Target, the C-terminal domain of a Bacteroides thetaiotaomicron glycoside hydrolase family 97 protein: MQTLFWYDKPSFYNNEPEITFFENLPTVFDDSTVLLGEPGKQVFMARRKKDDWFVGGITNNNGSNEIITLNFLEPDKTYLAIVYTDDENERTSTHVKCSSFLTDSSQQMKFKLKPSGGVAIHFVPVMRGERIKYKKYKGQWL

Starting binder, a nanobody (VHH): QVQLVESGGGLVQAEGSLRLSCLVSGDVSGFYLLGWYRQAPGKQREFVARIDDSGSIDYADSVRGRFTISKDNSKKTLYLQMGSLQPEDTAVYYCRLIDFGTYWGQGTQVTVSS

Predicted structure:
Amino acid sequence: MQTLFWYDKPSFYNNEPEITFFENLPTVFDDSTVLLGEPGKQVFMARRKKDDWFVGGITNNNGSNEIITLNFLEPDKTYLAIVYTDDENERTSTHVKCSSFLTDSSQQMKFKLKPSGGVAIHFVPVMRGERIKYKKYKGQWL
Amino acid sequence: QVQLVESGGGLVQAEGSLRLSCLVSGDVSGFYLLGWYRQAPGKQREFVARIDDSGSIDYADSVRGRFTISKDNSKKTLYLQMGSLQPEDTAVYYCRLIDFGTYWGQGTQVTVSS
């Protein structure tokens, strides 16, 4: 039986305001860009490490519905997007929902951010010869 | 931090067998994907085998039926049992872990002589 511990939800949520969540990710990145950002409302940032992209997004106390364009991804490549969102229905200590989709640079991803909520996405390029069982992202709100 | 260390590579004759191991160490809370990949000289790194967080296993077509991926959670070790080895299997073999981040080992050389 695999014991899977999700991240500590208090750490994920404790630094609620604006950009703090994204700035607390402990890693060194090769590139970064702002996807969306209105001070005091929301921010989405994309950061690359080697061939991987990481997106973090947060919203203020009002929440928001956000659409991000994936044009930061390398053209003509397929990515596995591993999406981490808040899920109030999780009765675990983390309250994190994880879902995975195939996507590419031509798509847009849609997120319903709860008040003071956030999302994290890890984009992993699909390797040569890799059989993919995950479904393509179909434009649904996440 | 998370470290992956492969072992078990070496020189083997065609039709022989090897067992690769990948020890996962560090502050690991779980994984979404664990797998083996390989890179022959002058070629792109390619998929070999994968276990996902539901326990589902998949293989590249070129190794299906000859290779078996497995893991031992108590030892935090991923395995690749390689049978019926062919010269075309010669490559550096890497293990990879995905858990909000991508972690690669340094690789272990497998050389299959004819």

The site spans a strand surface (target Y84, H122, V124) and a charged loop (target M127 to Y134). The binder meets the strands chiefly through CDR3, and the loop through CDR2 and framework residues. Numbering is sequential along each chain, and all mutations are in the binder. Every structure and binding outcome described here is a computational prediction, not a measurement. Each variant is built on, and compared with, the best design so far, called the reference.

The first variant is F31H+Y59D+I98E. F31 (CDR1) has no steady contact, Y59 (CDR2) grazes target R131, and I98 (CDR3) packs on target V124. Its predicted affinity comes out far behind the starting design, and no reliable pose emerges. A carboxylate beside a valine is a plausible cost, but the three mutations cannot be separated.

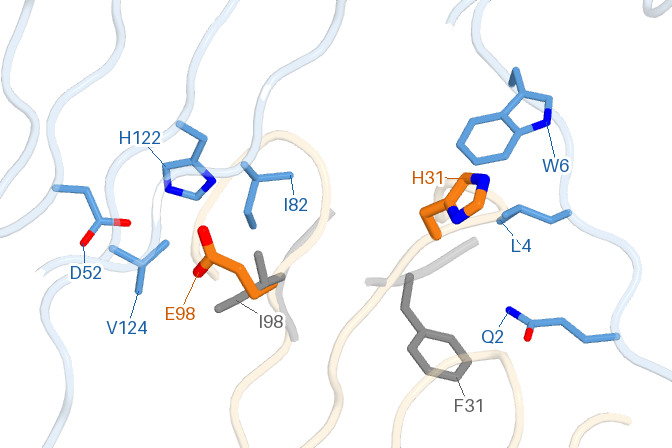
I98E and F31H, overlaid on the reference pose near target I82, H122 and V124, with old side chains gray, new ones orange and target residues blue. The close-ups each come from a single predicted structure, whose polar contacts are dashed; the discussion ignores those that don't recur across predictions.

F100V shrinks a CDR3 residue that packs on target L25, F54, Y84, A120 and H122, and whose backbone hydrogen-bonds to Y84. Modelled binding drops sharply. The complex has no dependable pose, suggesting that the starting arrangement relies on this ring's broad nonpolar contact.

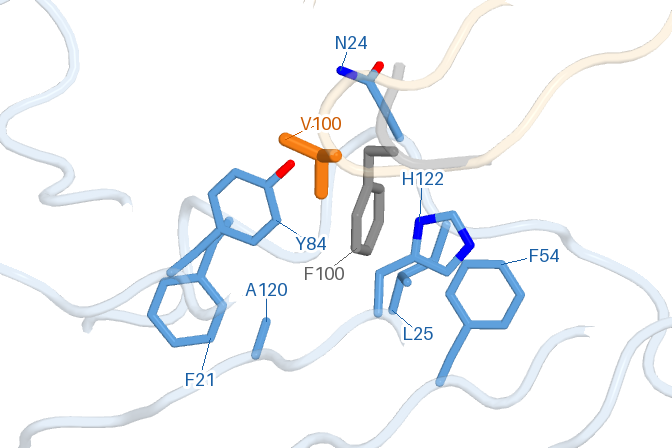
F100V among target L25, F54, Y84 and H122.

L33N+D58K+Y59F alters peripheral residues: L33 (CDR1) brushes target L80 and Y134, while D58 and Y59 (CDR2) brush target R131. The target is predicted to find this a far looser partner, and no pose is well defined. Lysine near R131 may be repelled, or the mutations may disturb the nanobody's own structure.

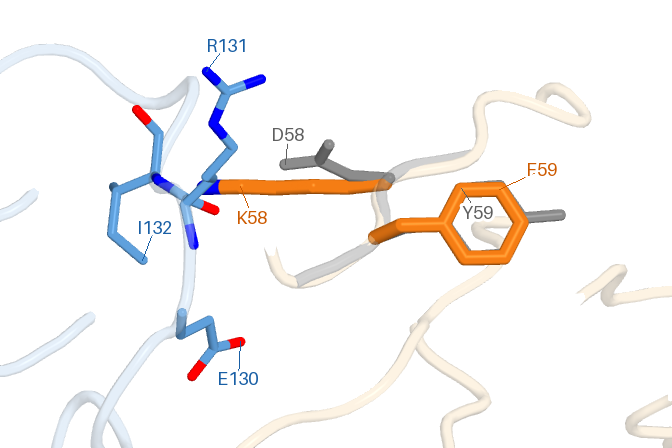
D58K and Y59F, overlaid on the reference pose beside target E130, R131 and I132.

Y32I+F100I replaces two aromatics: Y32 (CDR1), which packs on target C98, and F100 with its broad contact. Predicted affinity decreases greatly. I32 rests on target I82, and I100 packs only on target N24 and Y84, taking over G101's backbone bond to target H122. Binder R50 also stops packing on target E130. Reduced packing is a likely cost in this background.

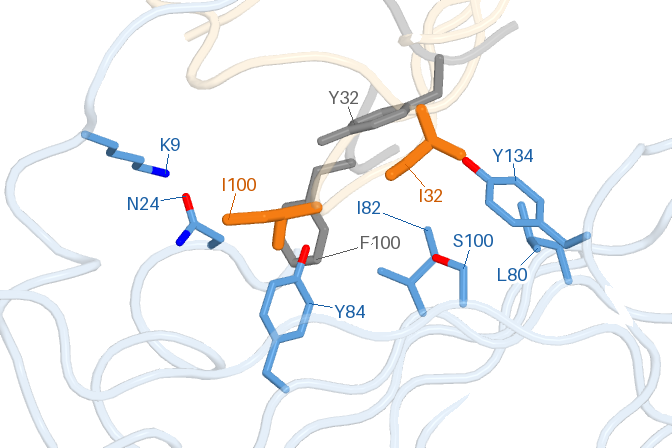
F100I and Y32I with target N24, I82 and Y84.

Y32R+R50H changes the residue on target C98 together with R50 (CDR2), which forms a salt bridge with target E130 and a hydrogen bond to the R131 backbone. Modelling places it above the reference, which it replaces. The pose shifts: R32 packs on target I82, and H50 packs on and hydrogen-bonds to E130. Binder D52 and D53 gain contacts with target K133 and Y134, respectively, while F100 leaves target F54. The compact histidine may let CDR2 settle against the loop, although this pair alone cannot assign credit.

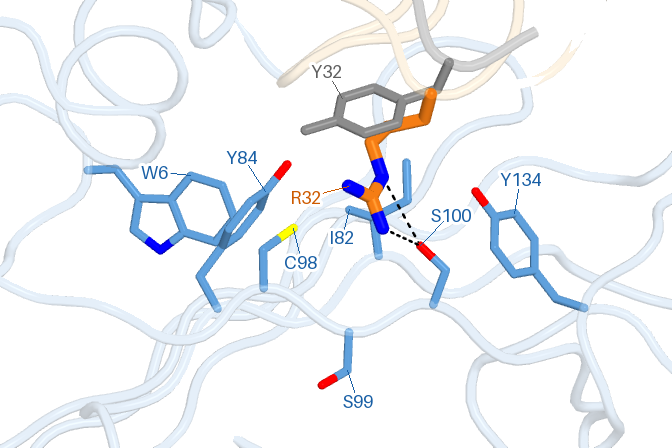
Y32R near target I82, C98 and S100.

In R32I+F100I, the outgoing R32 packs on target I82, and F100 now lies against target P17, T20, F21 and Y84. Engagement will likely be preserved, and the reference stays. I32 keeps the I82 contact, and I100 makes a backbone bond to target H122. This sequence differs from the earlier Y32I+F100I variant only in having H50, so histidine appears responsible for its much better showing.

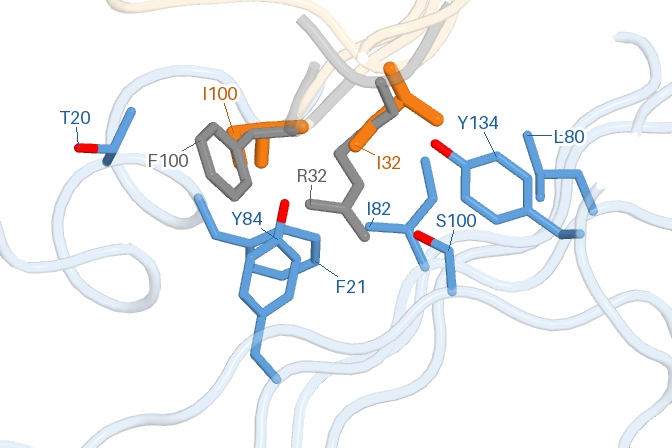
F100I and R32I with target F21, I82 and Y84.

H50Y+D53A replaces the histidine on target E130 and a CDR2 aspartate that pairs with target K133 and hydrogen-bonds to Y134. Predicted affinity comes out behind the reference. In a shifted pose, Y50 trades E130 for target I132 and the R131 and K133 backbones, while A53 has no steady contact. Binder T102 loses its bond to target H122. Either lost side-chain interaction in CDR2 could account for the decline.

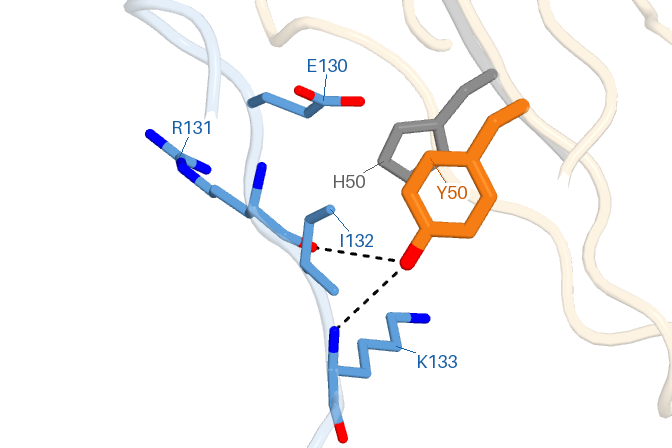
H50Y beside target E130, R131, I132 and K133.

F100L removes the ring lying on target P17, T20, F21 and Y84. Modelled binding holds steady, and the reference is kept. Leucine packs on Y84 alone, suggesting that the shifted pose no longer needs an aromatic here.

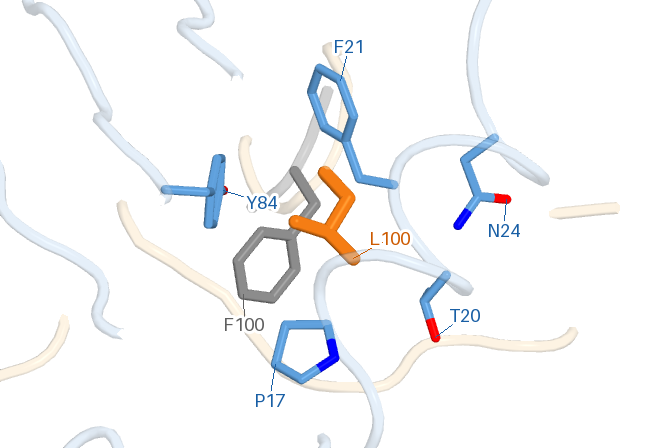
F100L with target P17, T20, F21 and Y84.

S56R+D58R+I98V affects S56 (CDR2), which grazes target K133; D58, now in a salt bridge with target R131; and I98, on target V124. The target is expected to find this a much looser partner, and no credible pose is obtained. Two arginines facing R131 and K133 probably bring repulsion, echoing the variant containing D58K, though neither isolates position 58.

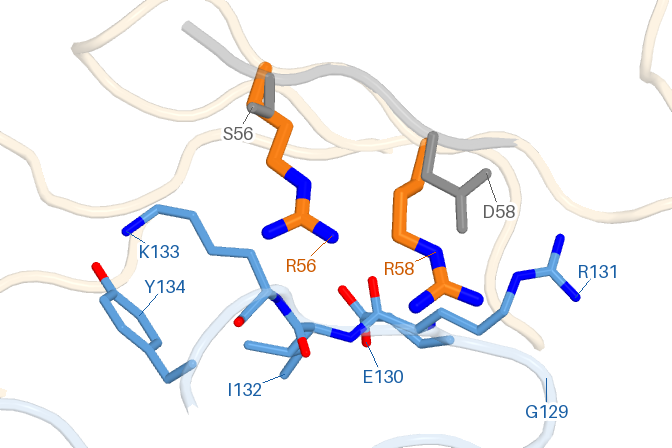
D58R and S56R, overlaid on the reference pose near target R131 and K133.

T102S removes a methyl group from a CDR3 residue that hydrogen-bonds to target D52 and H122. Predicted affinity decreases. Serine touches target V124 instead, the pose shifts, and salt bridges from binder D61 to target R131 and binder R96 to target E130 disappear. Threonine's branch may hold the hydroxyl in its bonding orientation.

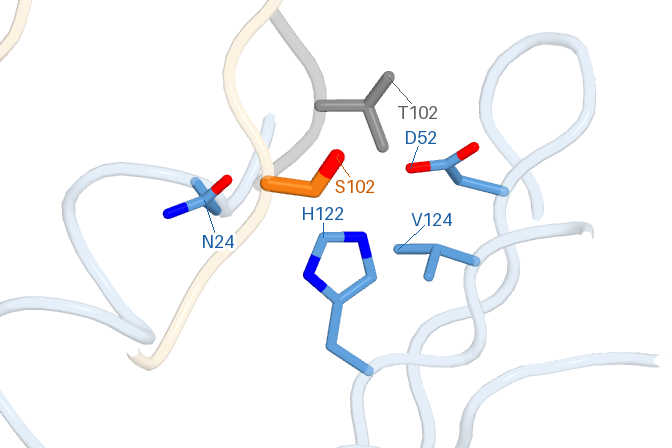
T102S with target D52, H122 and V124.

I98S+G101Q changes the residue on target V124 and a CDR3 glycine whose backbone bonds to target H122. Modelling places it below the reference. S98 still touches V124, while Q101 packs on target N24, P26 and F54 and bonds to the N24 backbone. These added contacts do not explain the decline; a small polar residue may simply cover V124 poorly.

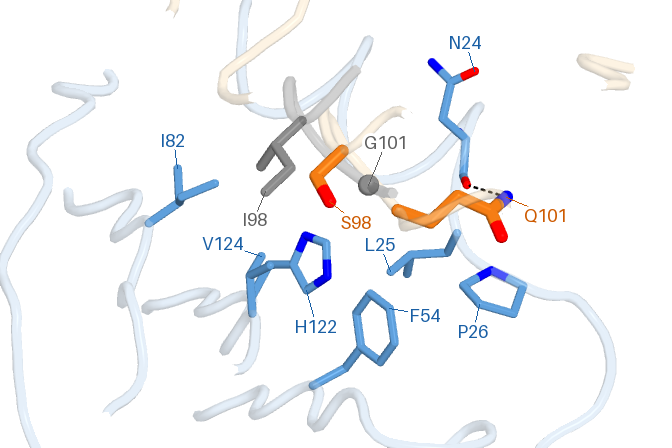
G101Q and I98S with target N24, P26, F54 and V124.

G101D alone replaces that same glycine, bonded through its backbone to target H122. Engagement will likely be enhanced, and this variant becomes the reference. D101 forms a salt bridge with target K49, the probable source of the gain, while the backbones of binder residues 99 and 100 now bond to H122.

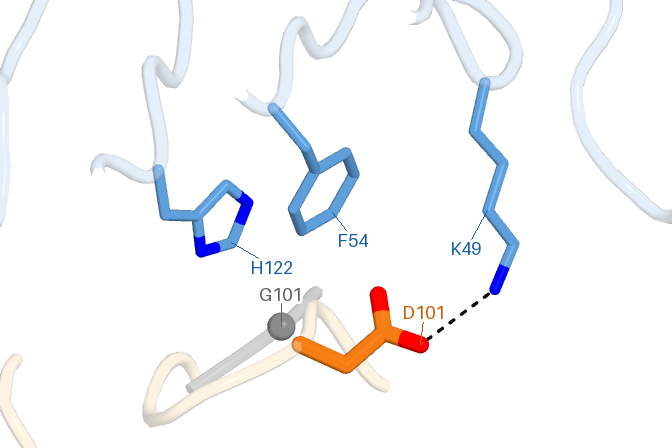
G101D with target K49, F54 and H122.

I98V+F100V trims I98, on target V124, and F100, now on target F21 and Y84. Predicted affinity comes out even, leaving the reference in place. V98 retains V124, and V100 packs on target F21 and N24 while keeping the H122 backbone bond. Valine at 100, so costly initially, may be tolerated because other contacts now support the pose.

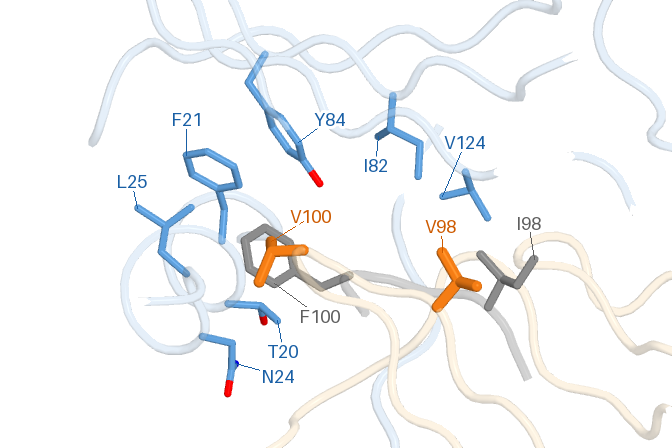
F100V and I98V with target F21, N24 and V124.

I98V+D99G+F100V repeats those mutations and also replaces D99 (CDR3), whose backbone bonds to target H122. Modelled binding rises, and all three are carried forward. G99 keeps that bond, and in a shifted pose V100 packs on target N24 and Y84, bonding to Y84 through its backbone. Binder L33 gains target L80, and H50 reaches the target R131 backbone. Only D99G distinguishes this variant from the preceding one, so glycine's flexibility, or removal of the charge, probably lets CDR3 seat better.

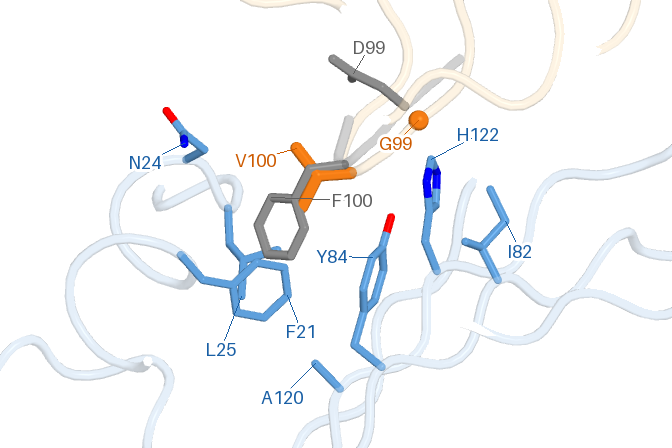
F100V and D99G with target N24, Y84 and H122.

D52R+G99N+D101N alters binder D52 (CDR2), which grazes target K133, and G99, bonded to target H122. It also changes D101, which packs on target P26 and pairs with K49, despite lying near the like-charged target D52. The target is predicted to find this a looser partner, so the reference stands. R52 contacts target Y134 and the K133 backbone, N99 makes backbone bonds to target Y84 and H122, and N101 retains only P26. The L33 and H50 contacts just gained are lost. Losing the K49 salt bridge is a likely contributor, though it is not isolated.

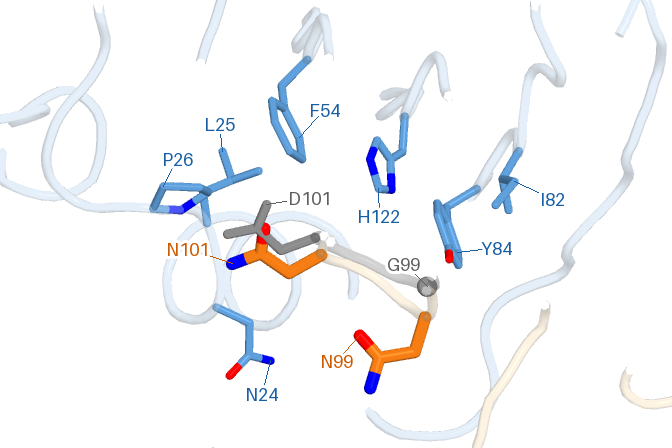
D101N and G99N with target P26, Y84 and H122.

The best design carries Y32R+R50H+I98V+D99G+F100V+G101D and is predicted to bind far better than the start, with a confidently modelled interface.

Final sequence: QVQLVESGGGLVQAEGSLRLSCLVSGDVSGFRLLGWYRQAPGKQREFVAHIDDSGSIDYADSVRGRFTISKDNSKKTLYLQMGSLQPEDTAVYYCRLVGVDTYWGQGTQVTVSS

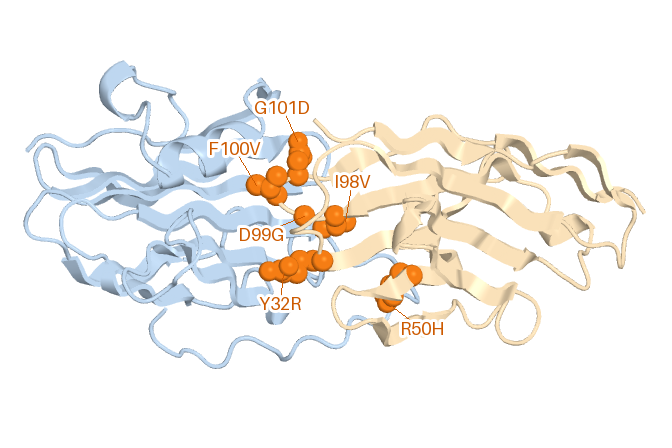
The final complex, with the target pale blue, the binder pale orange and side chains that differ from the start as orange spheres.

Against the target's strands, the predictions favor a CDR3 with a nonpolar residue at 98 on target V124, glycine at 99 with its backbone on target H122, aspartate at 101 for target K49, and threonine at 102 for target D52 and H122. Position 100 suits a nonpolar side chain near target Y84, and smaller ones are tolerated in designs carrying H50. At binder position 32, arginine and isoleucine can both pack on target I82.

Along the target's loop, the predictions favor binder H50, Y37 and R96 around target E130, with acidic binder residues (D53, D58, D61) near the stretch from R131 to Y134. They argue against serine at 102 and against shrinking F100 in the starting pose. Less certainly, because these mutations occur only in combinations, they disfavor added positive charge in CDR2, polar residues at 98 and neutralizing D101.